User: The target is an arthropod pyridoxine-5'-phosphate oxidase: MSADLSKMRKEYSDRHQILDENDIIDDPFELFHYWFEMAKEKAPDDKWTETNAVCLSTATKDGRPSSRMVLLKGYDPKNGFTFFTNYESRKGIEIQENEQVALLFYWNYLSRQIRIEGCAKKSSTEESDRYFQSRPKISQISARISEQSRPIDSRETLIQRQQKELEKFPNNTMIPRPEFWGGFHIQPKRFEFWQGQSDRTHDRFIFEFDSIEQKWKKYYRIQP

The starting design is an 82-residue minibinder: GDLKFDEDNFSKVFDAFLVYFLAKIDDNDFEAFFEFDDKVFEDARDYFKEEVKKHIDDMDNNVDMFDFLKRNFMDFLIERKR

Folding the sequences together gives this model.
Amino acid sequence: MSADLSKMRKEYSDRHQILDENDIIDDPFELFHYWFEMAKEKAPDDKWTETNAVCLSTATKDGRPSSRMVLLKGYDPKNGFTFFTNYESRKGIEIQENEQVALLFYWNYLSRQIRIEGCAKKSSTEESDRYFQSRPKISQISARISEQSRPIDSRETLIQRQQKELEKFPNNTMIPRPEFWGGFHIQPKRFEFWQGQSDRTHDRFIFEFDSIEQKWKKYYRIQP
Amino acid sequence: GDLKFDEDNFSKVFDAFLVYFLAKIDDNDFEAFFEFDDKVFEDARDYFKEEVKKHIDDMDNNVDMFDFLKRNFMDFLIERKR
């Protein structure tokens, strides 16, 4: 069986957004914040849009890439971009082998994309503990079950195992964070802000970090 | 079937199912599509308490209840998100 998807398309003419140099804040975190707040404000009135959903790309030491969606949990200039995960997952293992990562935000209702490239490092144990304790208790218990996809002999055994784990943590019991679960901070080195336009001329604005001066260079525009 | 509805038994099976389901979500990075908080879990518990009551006569044991939850939980999330 084969499928030809070449006729699946949607025109930009239904979305009229103008991006000019008067709209560009010369600080990438402030511009990201402005775009992120706009994305939240303009999100469709449906429950399928997660404004903080972002595609995270990671790679092995020898450069074999993989990508998946994660939920952004924080951003600021000091800590960069923050998410939480199982450090033993594929993305966790790959970051520990190769700190180079990319983030891609796509907000189709604004015809906007933000590409971010940078380096990922583990969050502190204190920060990871604080976030872990803020999660619903059932989510905390679930995170302690490290499922490396081990076979289950029977459904009865599965139910009993889960019930036994729940019994370890009665109401109001503090649930310790497992060492294999925690946060990552992504320190950005490059942002690209992309705005689709109704006339198909698409604006792209690039910020690059100057590692010597420890500041963001003046942004530049890439022609369509 | 042989199973009779008992609220404490339902809660225990339901919580075990949630732990199982959330662990599977983490393994597949599916969390990005659903924001889970206490309200979602409360809504699900209320909904499935009534659904299990409706279908309890078709269930023989807790495995049947667990399988019922497994078959229907994603549809609940999708409908709630709509």

Where does it sit?

Reply: Its helices cover the target from Pro136 to Glu147 and from Arg155 to Leu166, with the end of helix 3 reaching Lys47 and Trp48. A binder loop lies against the target strand around Met69 to Leu71. All structures and outcomes here are computed predictions, with no experimental measurement behind them.

User: Binder Asp27, in helix 1, rests against target Glu147. What does lysine in its place do?

Reply: Predicted affinity is about the same, so the parent sequence, the best design so far, stays as it is. Lysine only grazes Glu147 and forms no salt bridge, despite the opposite charges.

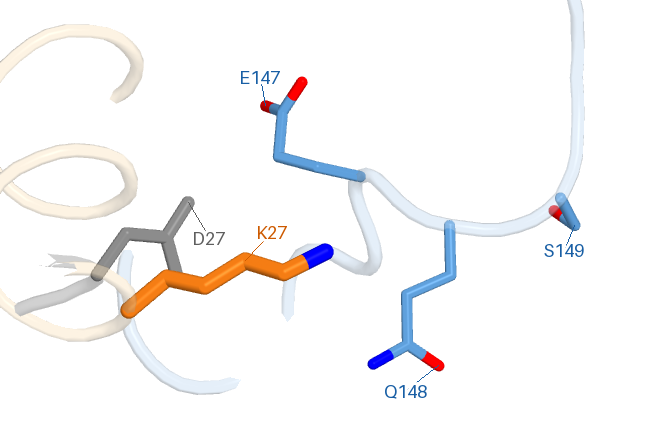
Lysine (orange) in place of binder Asp27 (gray), with target Glu147, Gln148 and Ser149 in blue. Here and below, any dashes link polar atoms that lie close in one sampled model; a bond that most other predictions lack is treated as absent in the text.

User: What about threonine in place of binder Ala23, whose backbone hydrogen-bonds to target Ser142?

Reply: The variant ranks level and is set aside. Threonine meets target Ile145, but the backbone bonds from binder positions 19 and 23 to Ser142 disappear, so gain and loss may cancel.

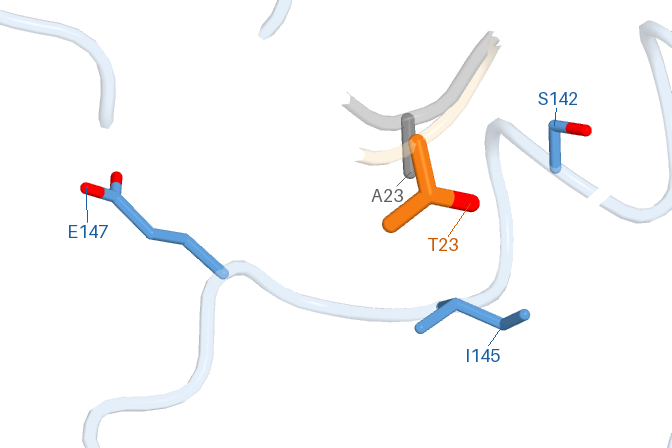
Threonine in place of binder Ala23, with target Ser142, Ile145 and Glu147.

User: Binder Lys70, in helix 3, has no lasting target contact. How does glutamate fare there?

Reply: Predicted affinity rises, and the swap enters the parent sequence. Glu70 forms a salt bridge with target Arg155, and binder Phe66 gains contact with that arginine. Turning a positive charge negative beside Arg155 probably accounts for the gain.

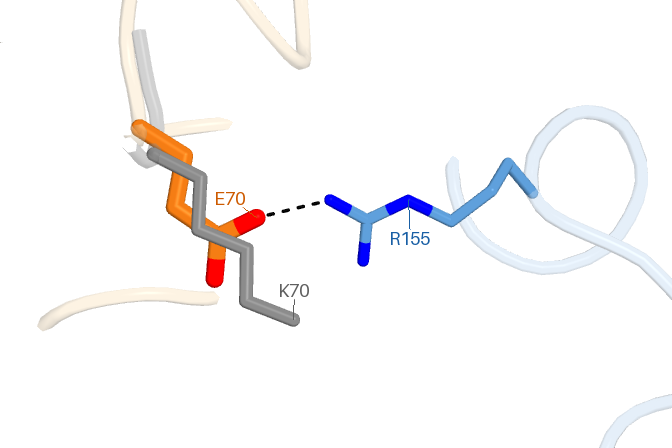
Glutamate in place of binder Lys70, with target Arg155.

User: And valine in place of binder Leu22, which lies against target Ile138 and Ser142 from helix 1?

Reply: This variant is predicted to bind more tightly and becomes the parent sequence. Valine keeps Ser142 but gives up Ile138. A shorter side chain may let the helix settle more comfortably, though the contacts alone do not explain the gain.

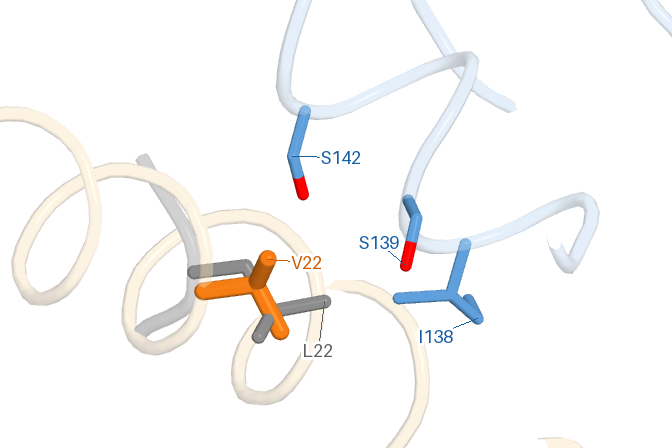
Valine in place of binder Leu22, with target Ile138, Ser139 and Ser142.

User: The binder's terminal Arg82 just brushes target Lys47. What if it becomes glutamine?

Reply: The ranking holds steady, and arginine stays. Glutamine brushes target Trp48 instead, suggesting that the tail contributes little either way.

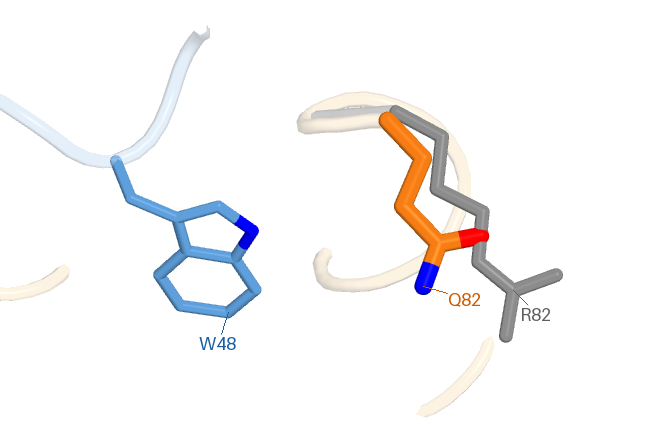
Glutamine in place of binder Arg82, with target Trp48.

User: Binder Lys81, in helix 3, contacts target Lys47 and Trp48, hydrogen-bonds to the Lys47 backbone and forms a salt bridge with Glu50. How does arginine compare?

Reply: Predicted binding is essentially unchanged, so lysine remains. Arginine lies against Trp48 and hydrogen-bonds to the backbones of Lys47 and Trp48, which may offset the loss of the salt bridge.

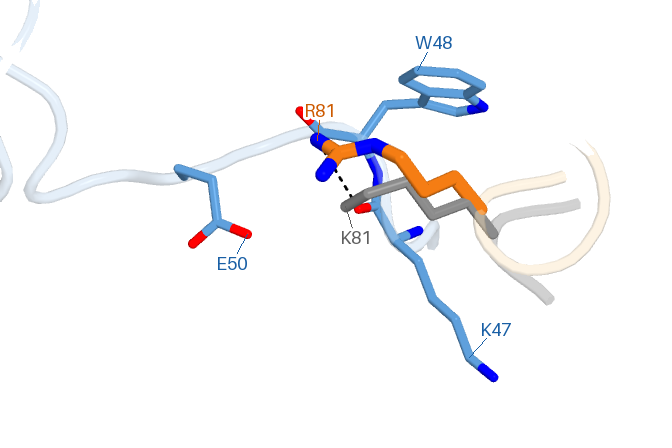
Arginine in place of binder Lys81, with target Lys47, Trp48 and Glu50.

User: What about glutamate in place of Lys24 in binder helix 1, together with lysine in place of Arg71 in helix 3? Neither old residue steadily touches the target.

Reply: The pair ranks alongside the parent sequence and is not kept. The new residues also make no lasting contact. Binder Arg80 loses a backbone hydrogen bond to target Lys47, apparently at little cost.

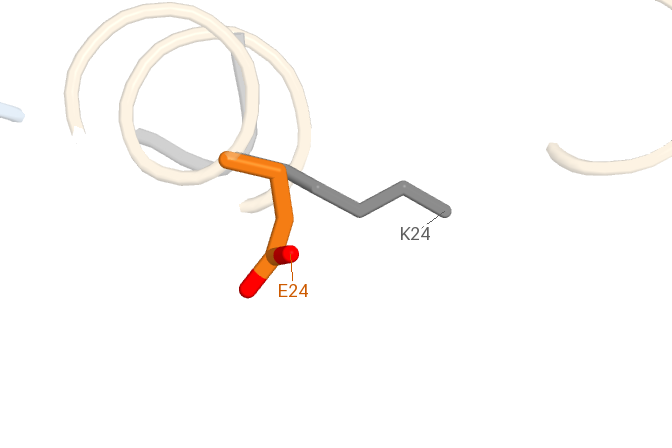
Glutamate in place of binder Lys24, with no target residue near enough to draw.

User: Ala32, in the binder loop, sits on target Met69, Val70 and Leu71, while Asp75 in helix 3 has no regular partner. What happens with proline at 32 and serine at 75?

Reply: Predicted affinity hardly moves, and neither swap carries forward. Proline touches the same strand residues, while serine stays unengaged. The compact ring seems to serve much as alanine's methyl group does.

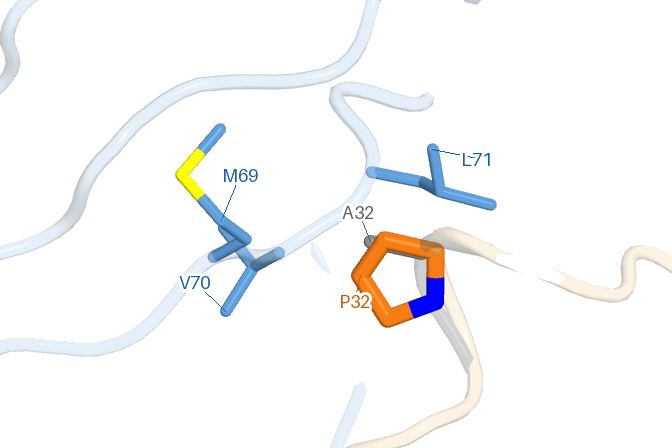
Proline in place of binder Ala32, with target Met69, Val70 and Leu71.

User: In that binder loop, what about leucine in place of Phe30 plus threonine in place of Asp37? Phe30 has no persistent target contact, and Asp37 skims target Pro136.

Reply: Together they are predicted to strengthen binding, and both join the parent sequence. Leu30 still lacks a steady partner, and Thr37 still only skims Pro136. The contacts do not explain the result, and neither swap can be credited alone.

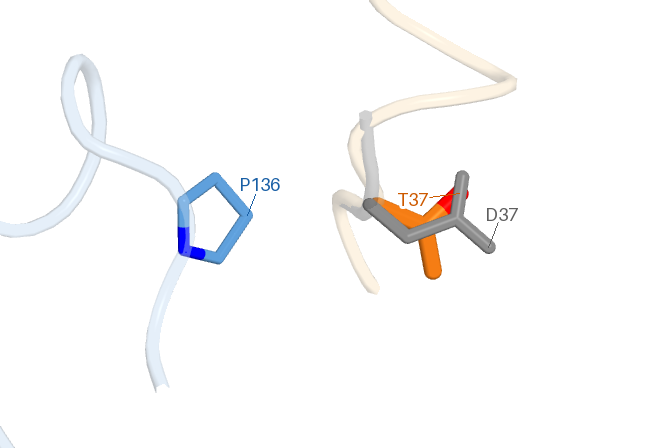
Threonine in place of binder Asp37, with target Pro136.

User: Binder Val22 touches target Ser142, and binder Ala32 touches Met69 through Leu71. How about tyrosine at 22 with serine at 32?

Reply: Predicted affinity falls sharply, so the parent sequence stands. Tyrosine hydrogen-bonds to target Arg135 and contacts Ser139 and Ser142, while serine retains only Leu71. The bulky ring may crowd helix 1, or the polar serine may suit the strand poorly. This variant cannot separate the two effects.

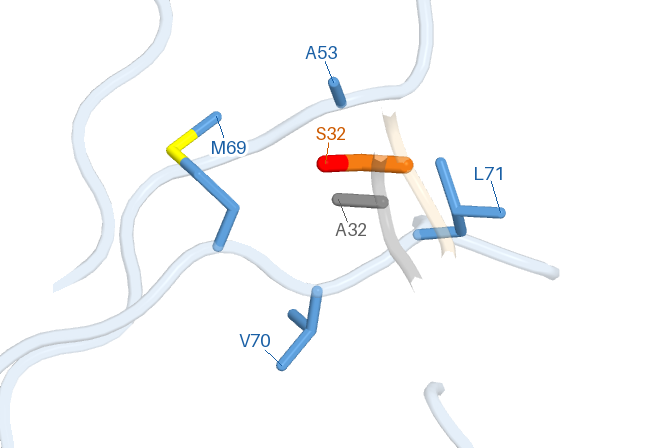
Serine in place of binder Ala32, with target Ala53, Met69, Val70 and Leu71.

User: Phe36, in the binder loop, lightly touches target Pro136 and Ser139. What does leucine do there?

Reply: It ranks about the same and is not adopted. Leucine makes similarly faint contact, so the aromatic ring seems dispensable. Elsewhere, binder Val22 gains target Ser139, and binder Ala32 loses target Val70.

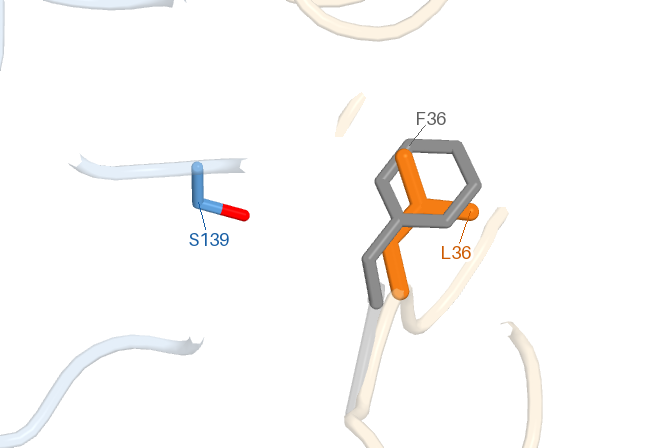
Leucine in place of binder Phe36, with target Ser139.

User: What about glycine in place of binder Lys81, with its hydrogen bonds and packing at target Lys47 and Trp48 and its bridge to Glu50?

Reply: There is no clear change in predicted affinity, and lysine is retained. Glycine scarcely reaches Lys47, but binder Glu79 gains a backbone hydrogen bond to it, and binder Ala23 settles against target Ser142. Either these compensate, or the lysine matters less than its contacts suggest.

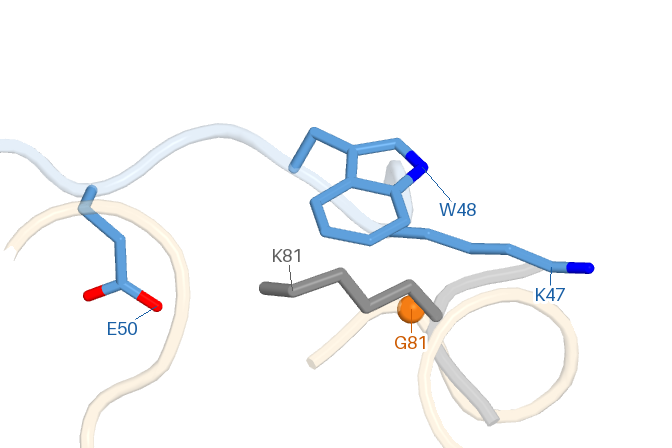
Glycine in place of binder Lys81, with target Lys47, Trp48 and Glu50.

User: And threonine alone in place of binder Ala32, over target Met69, Val70 and Leu71?

Reply: The variant ranks even with the parent sequence, which keeps alanine. Threonine holds those contacts and adds target Ala53, while binder Glu31 reaches Leu71. A hydroxyl group therefore appears tolerable here, so polarity alone is a doubtful explanation for the fall with tyrosine and serine.

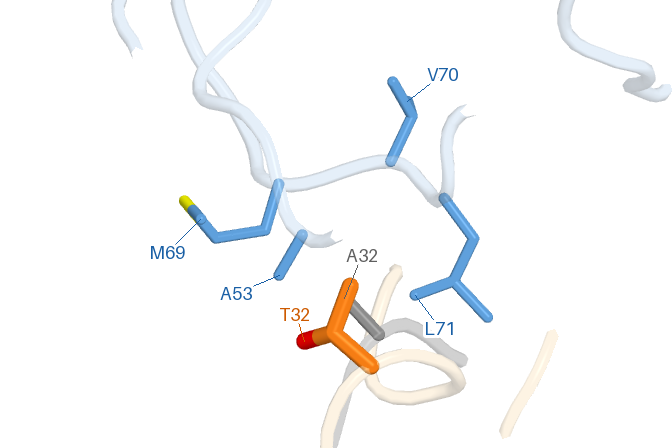
Threonine in place of binder Ala32, with target Ala53, Met69, Val70 and Leu71.

User: Ala16, in binder helix 1, is just within reach of target Ile159, Gln162, Gln163 and Leu166. What if it becomes arginine?

Reply: That variant is predicted to bind more weakly and is dropped. Arginine lies against Gln162, and binder Val19, Tyr20 and Ala23 gain contacts. However, binder Asp15 loses target Leu166, and binder Val63 loses target Arg155 and Glu156. The long side chain probably lacks room and shifts the binder.

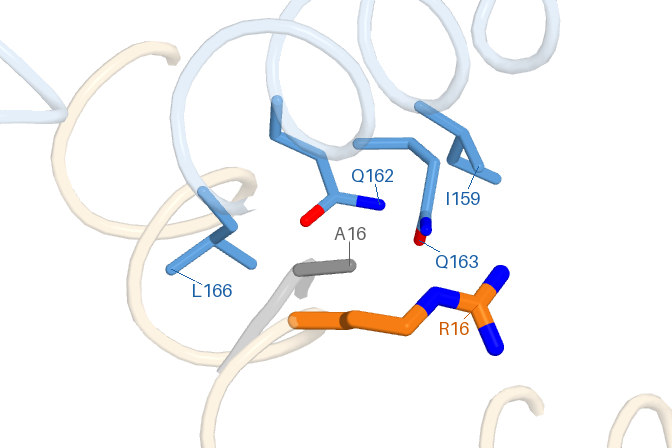
Arginine in place of binder Ala16, with target Ile159, Gln162, Gln163 and Leu166.

User: How about glutamine in place of Phe41, in binder helix 2, which rests on target Pro136 and Ile138?

Reply: It ranks lower, so phenylalanine stays. Glutamine keeps Ile138 but loses Pro136. Binder Val19 also loses target Ile145, although binder Phe34 gains target Trp48. A polar amide likely covers the nonpolar proline and isoleucine less well than an aromatic ring.

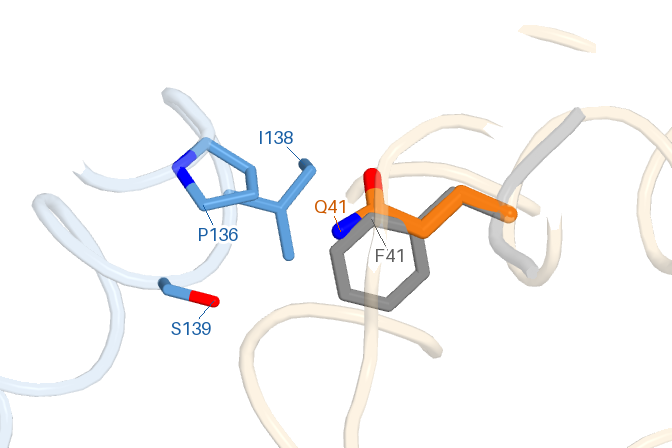
Glutamine in place of binder Phe41, with target Pro136, Ile138 and Ser139.

User: Val63, in binder helix 3, leans on target Arg155 and Glu156. What does isoleucine change?

Reply: Predicted binding stays much the same, and valine remains. Isoleucine meets the same residues, so its extra carbon seems to fit without adding anything.

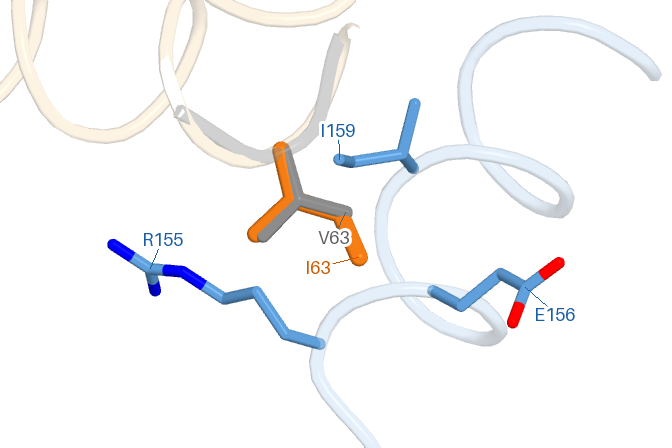
Isoleucine in place of binder Val63, with target Arg155, Glu156 and Ile159.

User: And tyrosine in place of binder Arg80, in helix 3, whose backbone hydrogen-bonds to target Lys47?

Reply: The rank is similar, and the swap is left out. The hydrogen bond persists, presumably because it depends on the backbone and not the side chain.

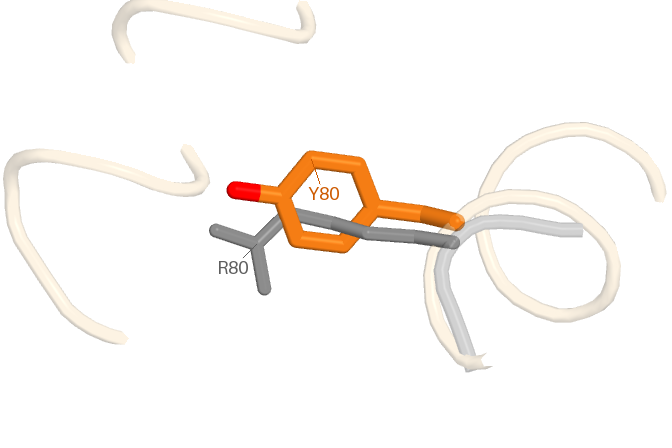
Tyrosine in place of binder Arg80, with no target residue close enough to show.

User: Which design ranks highest overall?

Reply: The one carrying Val22, Leu30, Thr37 and Glu70. It ranks far above the start, and its interface is predicted with confidence: GDLKFDEDNFSKVFDAFLVYFVAKIDDNDLEAFFEFTDKVFEDARDYFKEEVKKHIDDMDNNVDMFDFLERNFMDFLIERKR

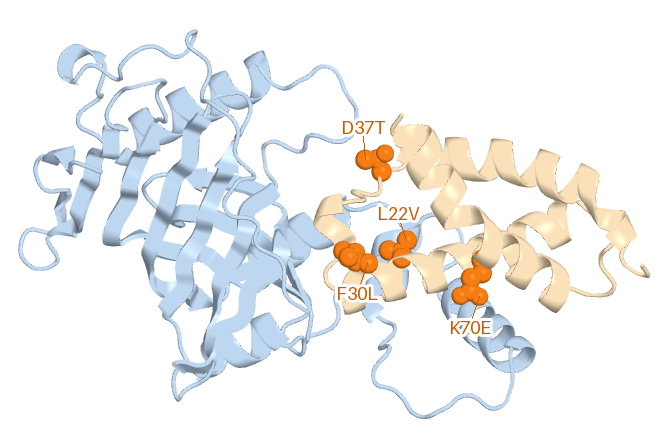
The whole final complex, with the target pale blue, the binder pale orange and the side chains changed from the start as orange spheres.

User: What does this target want from a binder?

Reply: The predictions favor nonpolar cover for target Pro136, Ile138, Ile141 and Ile145, supplied by binder Leu18, Val19 and Phe41, with binder Tyr20 and Phe66 against target Leu158. They also favor acidic side chains beside target Arg155, where binder Glu70 joins Asp67. Along binder helix 1, compact residues do better at two places: alanine at 16 and valine at 22.

In the binder loop, Asp29 and Glu35 pair with target Lys91 and Lys73, though no variant tests their importance. Position 32 accepts alanine, threonine and apparently proline, and Leu30 with Thr37 is favored as a pair for unclear reasons. Binder positions 80 to 82 seem tolerant of change.

The predictions argue against arginine at binder position 16, glutamine at 41, and tyrosine at 22 combined with serine at 32. Each of those variants gains a contact somewhere, so a new contact is best weighed against what the rest of the interface gives up.